# Shaping a minibinder against the ribonuclease VapC

The target, the bacterial ribonuclease VapC: MAYLDTSVLGSYYCPETLSAAVNRALAALPAPAISPLVDVEFCSLLALKVRQRELTRAAAQKALAQFRQHLSDGYYQSLEIGAREYDIARTWLAGFNTPLRTLDALHLACAHAHGRTLWTTDKPLAQAAHALGVNHRLLKV

The starting design, a 68-residue minibinder: SLLELLEEIAERLREGGDEDAFVAFFRREEFGLPREKAERLARRVQANPSVDAIDIFFLYQSVLREEA

Co-folded model of the target and the binder:
Amino acid sequence: MAYLDTSVLGSYYCPETLSAAVNRALAALPAPAISPLVDVEFCSLLALKVRQRELTRAAAQKALAQFRQHLSDGYYQSLEIGAREYDIARTWLAGFNTPLRTLDALHLACAHAHGRTLWTTDKPLAQAAHALGVNHRLLKV
Amino acid sequence: SLLELLEEIAERLREGGDEDAFVAFFRREEFGLPREKAERLARRVQANPSVDAIDIFFLYQSVLREEA
Repeated sequence: MAYLDTSVLGSYYCPETLSAAVNRALAALPAPAISPLVDVEFCSLLALKVRQRELTRAAAQKALAQFRQHLSDGYYQSLEIGAREYDIARTWLAGFNTPLRTLDALHLACAHAHGRTLWTTDKPLAQAAHALGVNHRLLKV
Repeated sequence: SLLELLEEIAERLREGGDEDAFVAFFRREEFGLPREKAERLARRVQANPSVDAIDIFFLYQSVLREEA
């Protein structure tokens, strides 16, 4: 069972970064998980792409609408980030031997605490997951 | 790039290409669709030829997820 970070949503909903491998992997997943953090972060990612002129506003609106449709259709399971996940992330960061940033540590903690495999397209996050012994899959784009 | 290919398909739709041409596009390595799904997608994009590249992309993802 997979937990998808925001980089995976970026690859899935934005064709400039799409790969056939990512699309096939996601098409084969039964009930991928996200968190409310991923929801907010995806909106932030689309906003950045519009500001940087990597997407038009219209294209970003279509991508957001498609994501909202998938949420409404029950395609994603939503996993909470609560005190347990914050404790895990805090403990990892307080070891002072990982390059994880706060949001990445929360994704990793959410996946780990819920017994999910973290799916990401971000190589540094996958390397950190490996170093921490957290189940992960790096998707090629 | 996949986006460039999607834009080419959208332009071909506006020109009125035949189903076999679109099946050929969707069978390319970039999409990786088996014949049955490529035919299904070709018929769907032709049913609404005003779709743009992003619409085609989402239709492709929908078809890819469907059962055979």

The site centered on target Tyr12, Tyr13 and the loop around Pro15, flanked by helices carrying Asn23, Lys62 and Gln66. The binder met it mainly with helix 4, which presented Ile54, Phe57, Phe58, Gln61 and Leu64. Binder Asp52 and Asp55 paired with target Lys62, while helix 1 touched the Pro15 region.

All structures and binding effects described here were computed, and none was measured. Each round made one mutation in the best design so far and was judged against that design.

## The middle of helix 4

In round 1, Gln61→Lys was predicted to diminish binding. Like glutamine, lysine lay against target Tyr12 and hydrogen-bonded to its backbone and to target Asn23. Nearby, binder Phe57 traded target Tyr12 for Cys14. Such similar contacts left the result largely unexplained, though a positive charge may suit this spot less than a neutral amide.

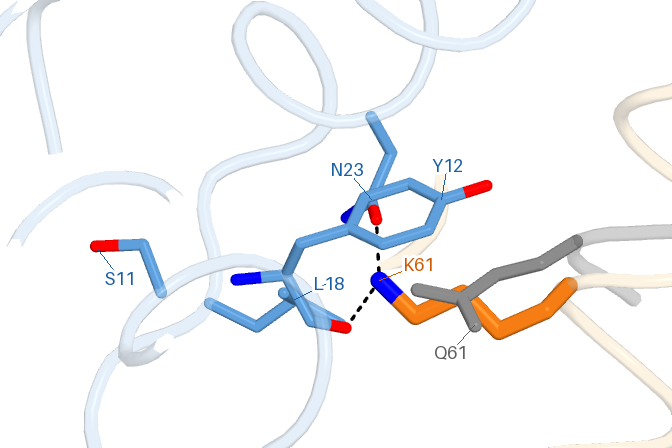
Gln61→Lys near target Tyr12 and Asn23, with the old side chain gray, the new one orange and target residues blue. These views use one predicted model apiece and draw its polar contacts as dashes; a bond that most other predictions lack is treated as absent in the text.

Round 2 tried Phe58→Met, and predicted affinity was far lower. The phenylalanine ring had nestled among target Tyr13, Lys62, Ala63 and Gln66. With methionine, the complex could not be modelled reliably, so there were no new contacts to compare.

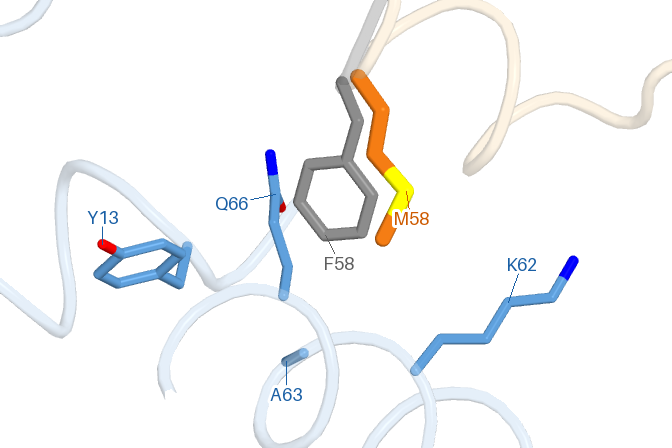
Phe58→Met with target Tyr13, Lys62, Ala63 and Gln66.

Phe58→Thr, in round 3, also had a negative predicted effect. Threonine touched only target Gln66, giving up Tyr13, Lys62 and Ala63. Its short, branched side chain probably could not span the space that the ring had filled.

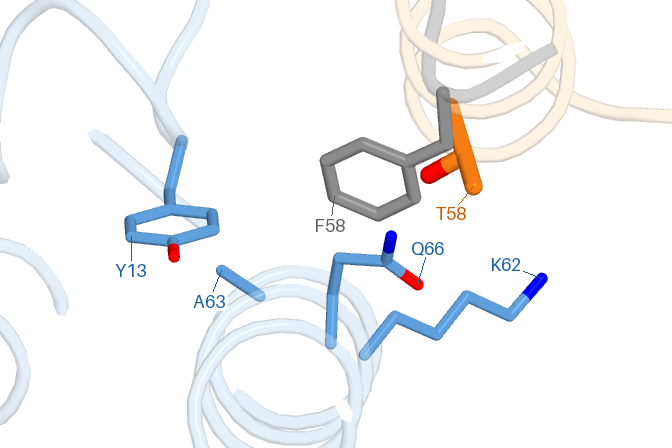
Phe58→Thr beside target Tyr13, Lys62, Ala63 and Gln66.

Round 4 brought Phe58→Tyr, which was predicted to boost binding. Tyrosine kept the ring's packing and added a hydrogen bond to the backbone of target Tyr13, the likely source of the gain. Binder Leu2 also picked up target Pro15, and binder Phe57 reached Cys14 and Ser19, but threonine had produced those same shifts. The Tyr58 variant became the best design so far.

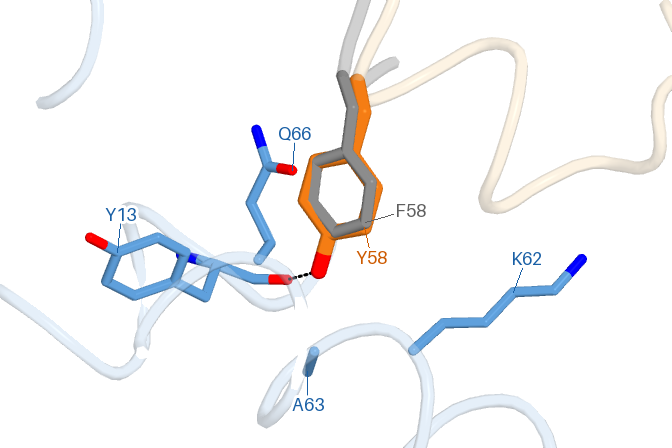
Phe58→Tyr among target Tyr13, Lys62, Ala63 and Gln66.

## The acidic residues facing target Lys62

Asp52→Glu was predicted to be deleterious in round 5. Either acid formed a salt bridge from this binder loop to target Lys62, but with glutamate, binder Leu2 lost target Pro15 and binder Phe57 lost target Ser19. The extra methylene may have preserved the charge pair at the cost of a less snug fit elsewhere.

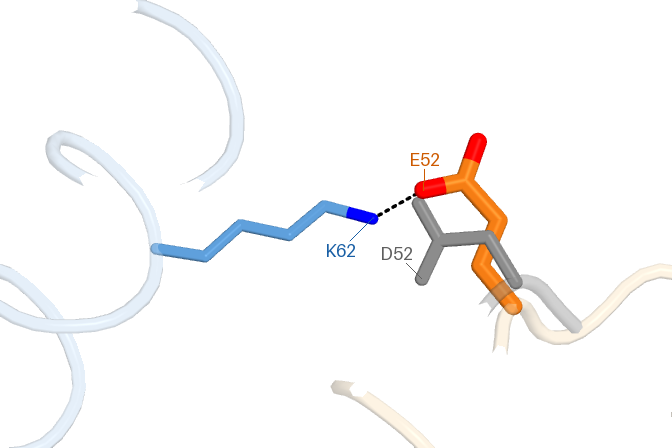
Asp52→Glu and target Lys62.

In round 6, Asp55→Leu had a strongly negative predicted effect. Leucine could not replace the salt bridge to target Lys62 and found no lasting partner. Binder Leu2, Leu3 and Leu6 all came away from target Pro15 as well, suggesting that the charge pair helped position the whole binder.

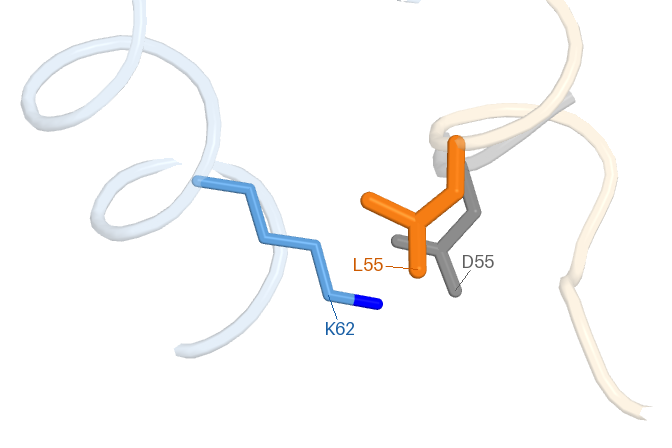
Asp55→Leu opposite target Lys62.

Round 7's Asp55→Glu was predicted to be neutral. Glutamate kept the salt bridge and also rested against target Lys62, while binder Ile54 lost target Ala59. Charge appeared to matter more than length here, unlike at position 52. Asp55 stayed in place.

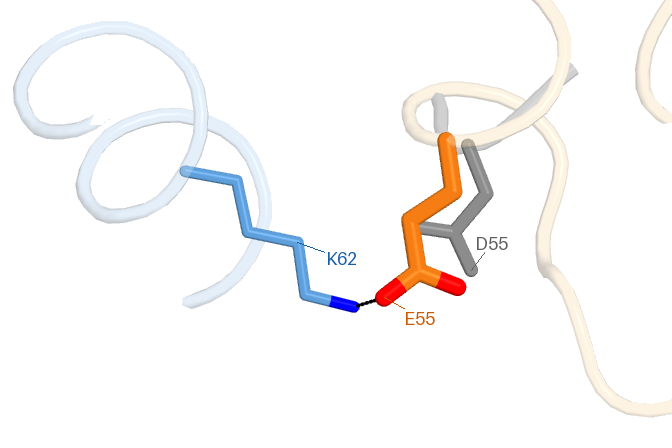
Asp55→Glu next to target Lys62.

## Along the length of helix 4

Round 8 repeated Gln61→Lys, now alongside Tyr58, and predicted affinity was much lower. In this design glutamine also hydrogen-bonded to target Gln66. Lysine lacked that bond, though it kept those to target Tyr12 and Asn23. Binder Phe57 lost target Tyr12, as in round 1, and binder Tyr60 lost target Asn23. An amide can both donate and accept hydrogen bonds, which may fit these surroundings better than lysine's donor-only tip.

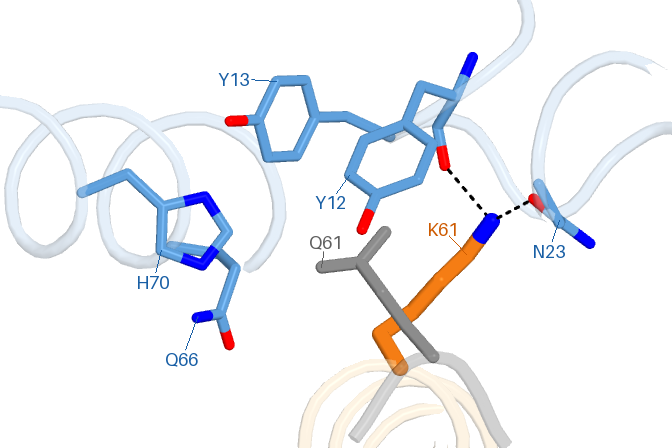
Gln61→Lys with target Tyr12, Asn23 and Gln66.

For Ile54→Met, in round 9, the predicted effect was positive. Both side chains sat against target Pro15, Ala59 and Lys62, so no new partner accounted for the gain. Flexible, unbranched methionine may simply have followed that surface more closely. Met54 joined Tyr58 in the best design so far.

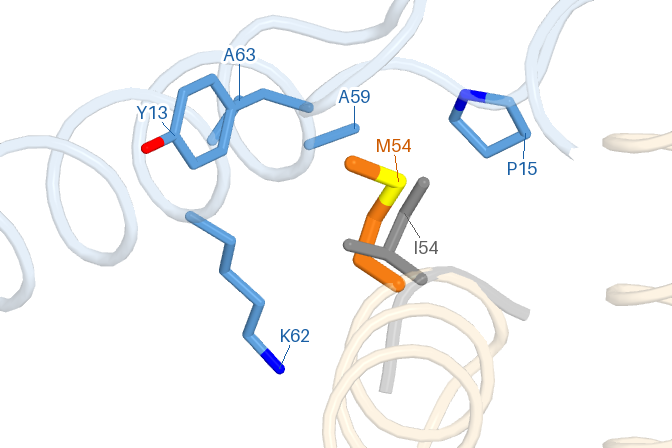
Ile54→Met between target Pro15, Ala59 and Lys62.

Asp55→Trp was predicted to diminish binding sharply in round 10. The salt bridge to target Lys62 disappeared, and the large ring only grazed target Gln66. Binder Leu2 and Leu6 lost target Pro15, and binder Phe57 lost target Tyr12. As with leucine, hydrophobic bulk seemed a poor substitute for charge.

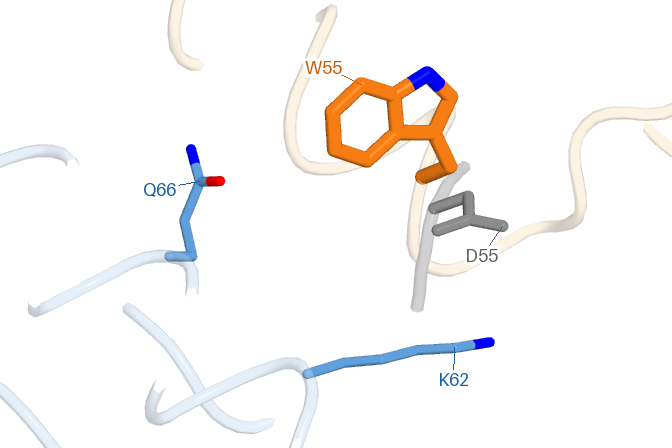
Asp55→Trp near target Lys62 and Gln66.

With Phe57→Leu in round 11, predicted affinity was lower. Phenylalanine had covered target Tyr12, Tyr13, Cys14, Pro15 and Ser19, whereas leucine reached only target Leu18. Among other shifts, binder Leu2 and Leu6 left target Pro15. This stretch of the target appeared to need a broad, flat side chain.

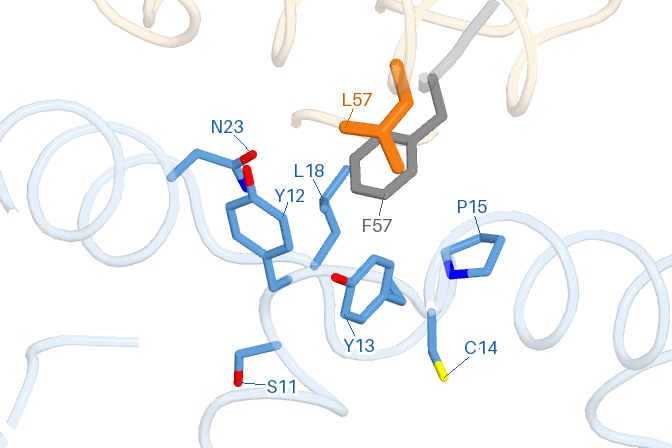
Phe57→Leu with target Tyr12, Tyr13, Cys14, Pro15 and Leu18.

Round 12 tested Leu64→Val, and it was predicted to be beneficial. Leucine had touched target Asn23 and Arg24, while valine touched only Asn23. Losing a contact does not explain a gain, although a smaller side chain may have eased crowding at this edge. Val64 was carried forward with Met54 and Tyr58.

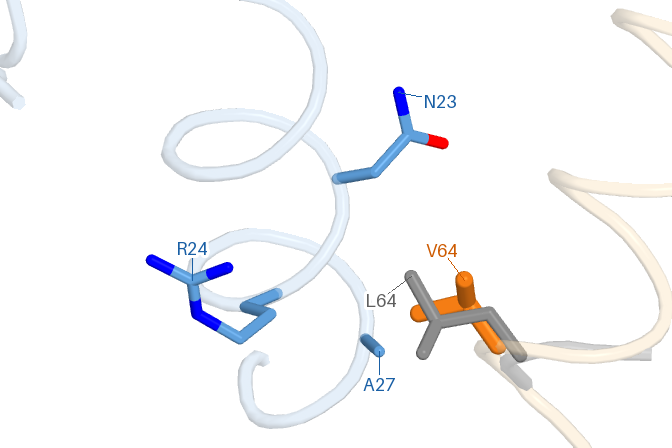
Leu64→Val facing target Asn23, Arg24 and Ala27.

Tyr58→His, in round 13, was predicted to be highly deleterious. Histidine still met target Lys62 and Gln66 but lost Ala63 and both the packing and the hydrogen bond with Tyr13. Aromatic character alone was apparently not enough when the ring was smaller and more polar.

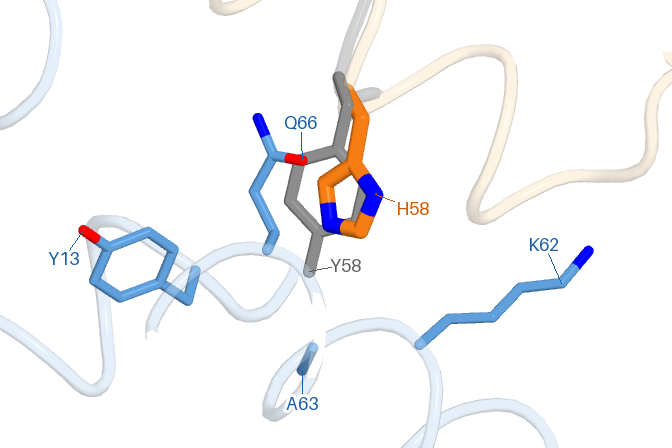
Tyr58→His beside target Tyr13, Lys62, Ala63 and Gln66.

## Helix 1 and the aromatic pair on helix 4

Round 14 moved to helix 1 with Leu2→Lys, whose predicted effect was strongly negative. Leucine had rested on target Pro15, but lysine only brushed Pro15, Glu16 and Leu18. Binder Ser1 and Leu3 gained hydrogen bonds to target Glu16, while binder Phe57 lost target Tyr12 and Ser19 and binder Tyr58 lost target Lys62. New polar contacts at the edge seemingly could not repay weaker packing at the center.

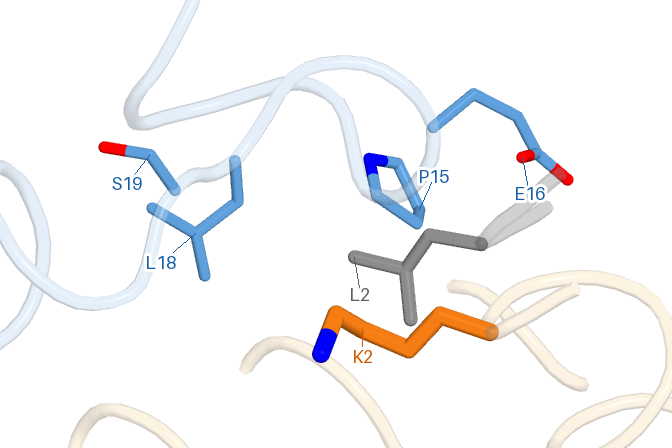
Leu2→Lys near target Pro15, Glu16 and Leu18.

In round 15, Tyr58→Thr left predicted affinity far lower. Threonine made only glancing contact with target Gln66, losing the hydrogen bond to target Tyr13 and the ring's packing. Binder Met54 gained target Ala63, but as in round 3, the short side chain probably left too much space unfilled.

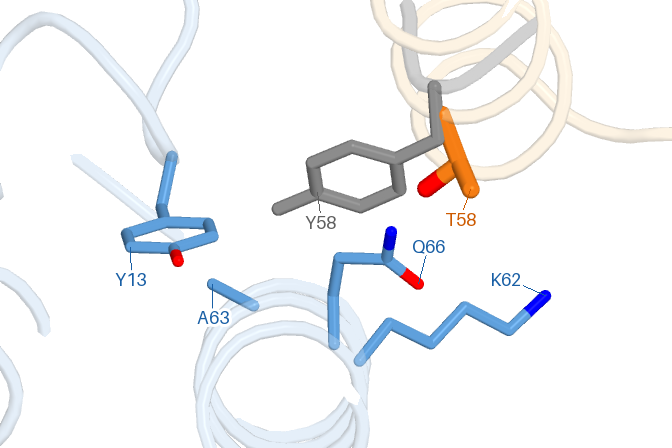
Tyr58→Thr with target Tyr13, Lys62, Ala63 and Gln66.

Tyr58→Gln was predicted to diminish binding in round 16. Glutamine lay against target Gln66 and hydrogen-bonded to the backbone of target Lys62, while binder Arg65 gained a bond to target Tyr75. These bonds may explain why the loss was milder than with histidine or threonine, but glutamine no longer engaged target Tyr13.

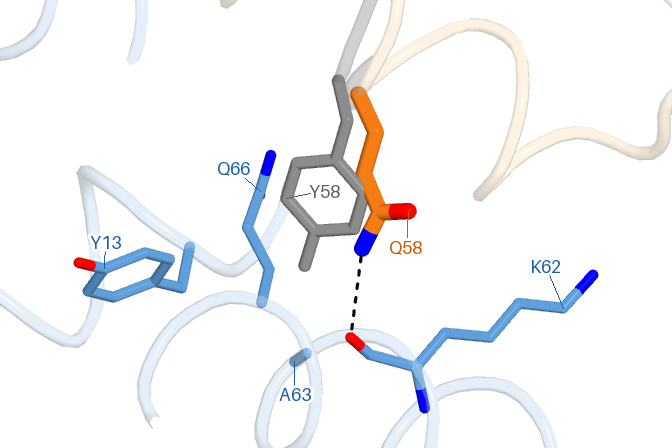
Tyr58→Gln among target Tyr13, Lys62, Ala63 and Gln66.

For Leu2→Ser, in round 17, the prediction was a steep drop in affinity. Serine left target Pro15 for Thr17 and Leu18, hydrogen-bonding to the latter's backbone. Binder Leu3 swapped its packing on target Pro15 for a backbone hydrogen bond, and binder Gln61 lost its bond to target Gln66. Together with the lysine result, this suggested that the proline ring was better served by a nonpolar neighbor.

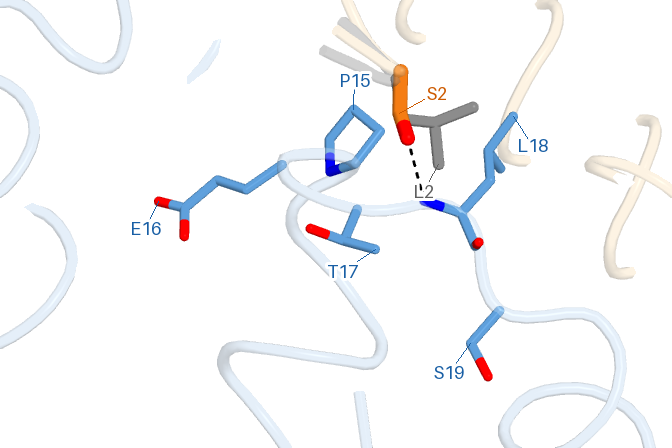
Leu2→Ser alongside target Pro15, Thr17 and Leu18.

Round 18's Phe57→Met was predicted to be very deleterious. Methionine held on to target Pro15 and reached Leu18, but gave up Tyr12, Tyr13, Cys14 and Ser19. Binder Leu2 and Leu6 again slipped off target Pro15. Both aliphatic replacements thus pointed to the ring's shape, beyond its hydrophobicity, as the useful feature.

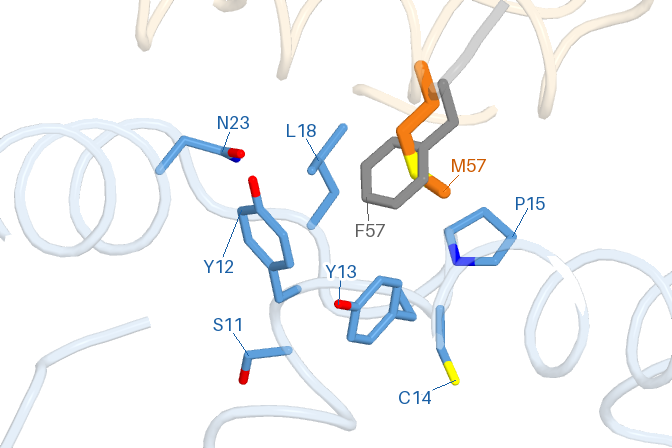
Phe57→Met with target Tyr12, Tyr13, Cys14, Pro15 and Leu18.

## The whole interface

The best design overall carried Ile54→Met/Phe58→Tyr/Leu64→Val. Its predicted affinity was far higher than the starting design's, and its interface was modelled with confidence.

Its sequence: SLLELLEEIAERLREGGDEDAFVAFFRREEFGLPREKAERLARRVQANPSVDAMDIFYLYQSVVREEA

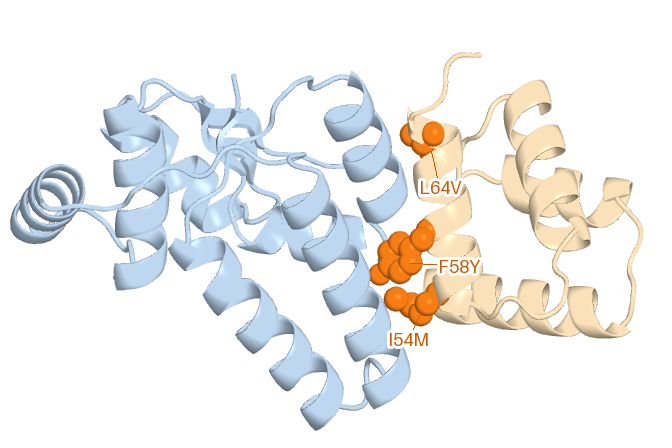
The final complex, with the target pale blue, the binder pale orange and side chains that differ from the start as orange spheres.

The predictions favored two large aromatic residues at the heart of the binder's interface: phenylalanine at 57, spread over target Tyr12 through Pro15, and tyrosine at 58, packed between target Tyr13 and Gln66 and bonded to the Tyr13 backbone. Around them, they favored nonpolar cover for target Pro15 from binder Leu2 and Met54, a neutral glutamine at 61 for hydrogen bonding, and a compact valine at 64. Target Lys62 was best met by acids, with aspartate at binder position 52 and either aspartate or glutamate at 55. Binder Leu3, Leu6, Tyr60 and Arg65 also touched the target but were never varied.

The predictions argued against smaller rings or non-aromatic side chains in the aromatic pair, hydrophobic residues at 55, a longer acid at 52, lysine at 61, and polar or charged residues at 2. An added hydrogen bond looked worthwhile when, as with Tyr58, the packing around it was preserved.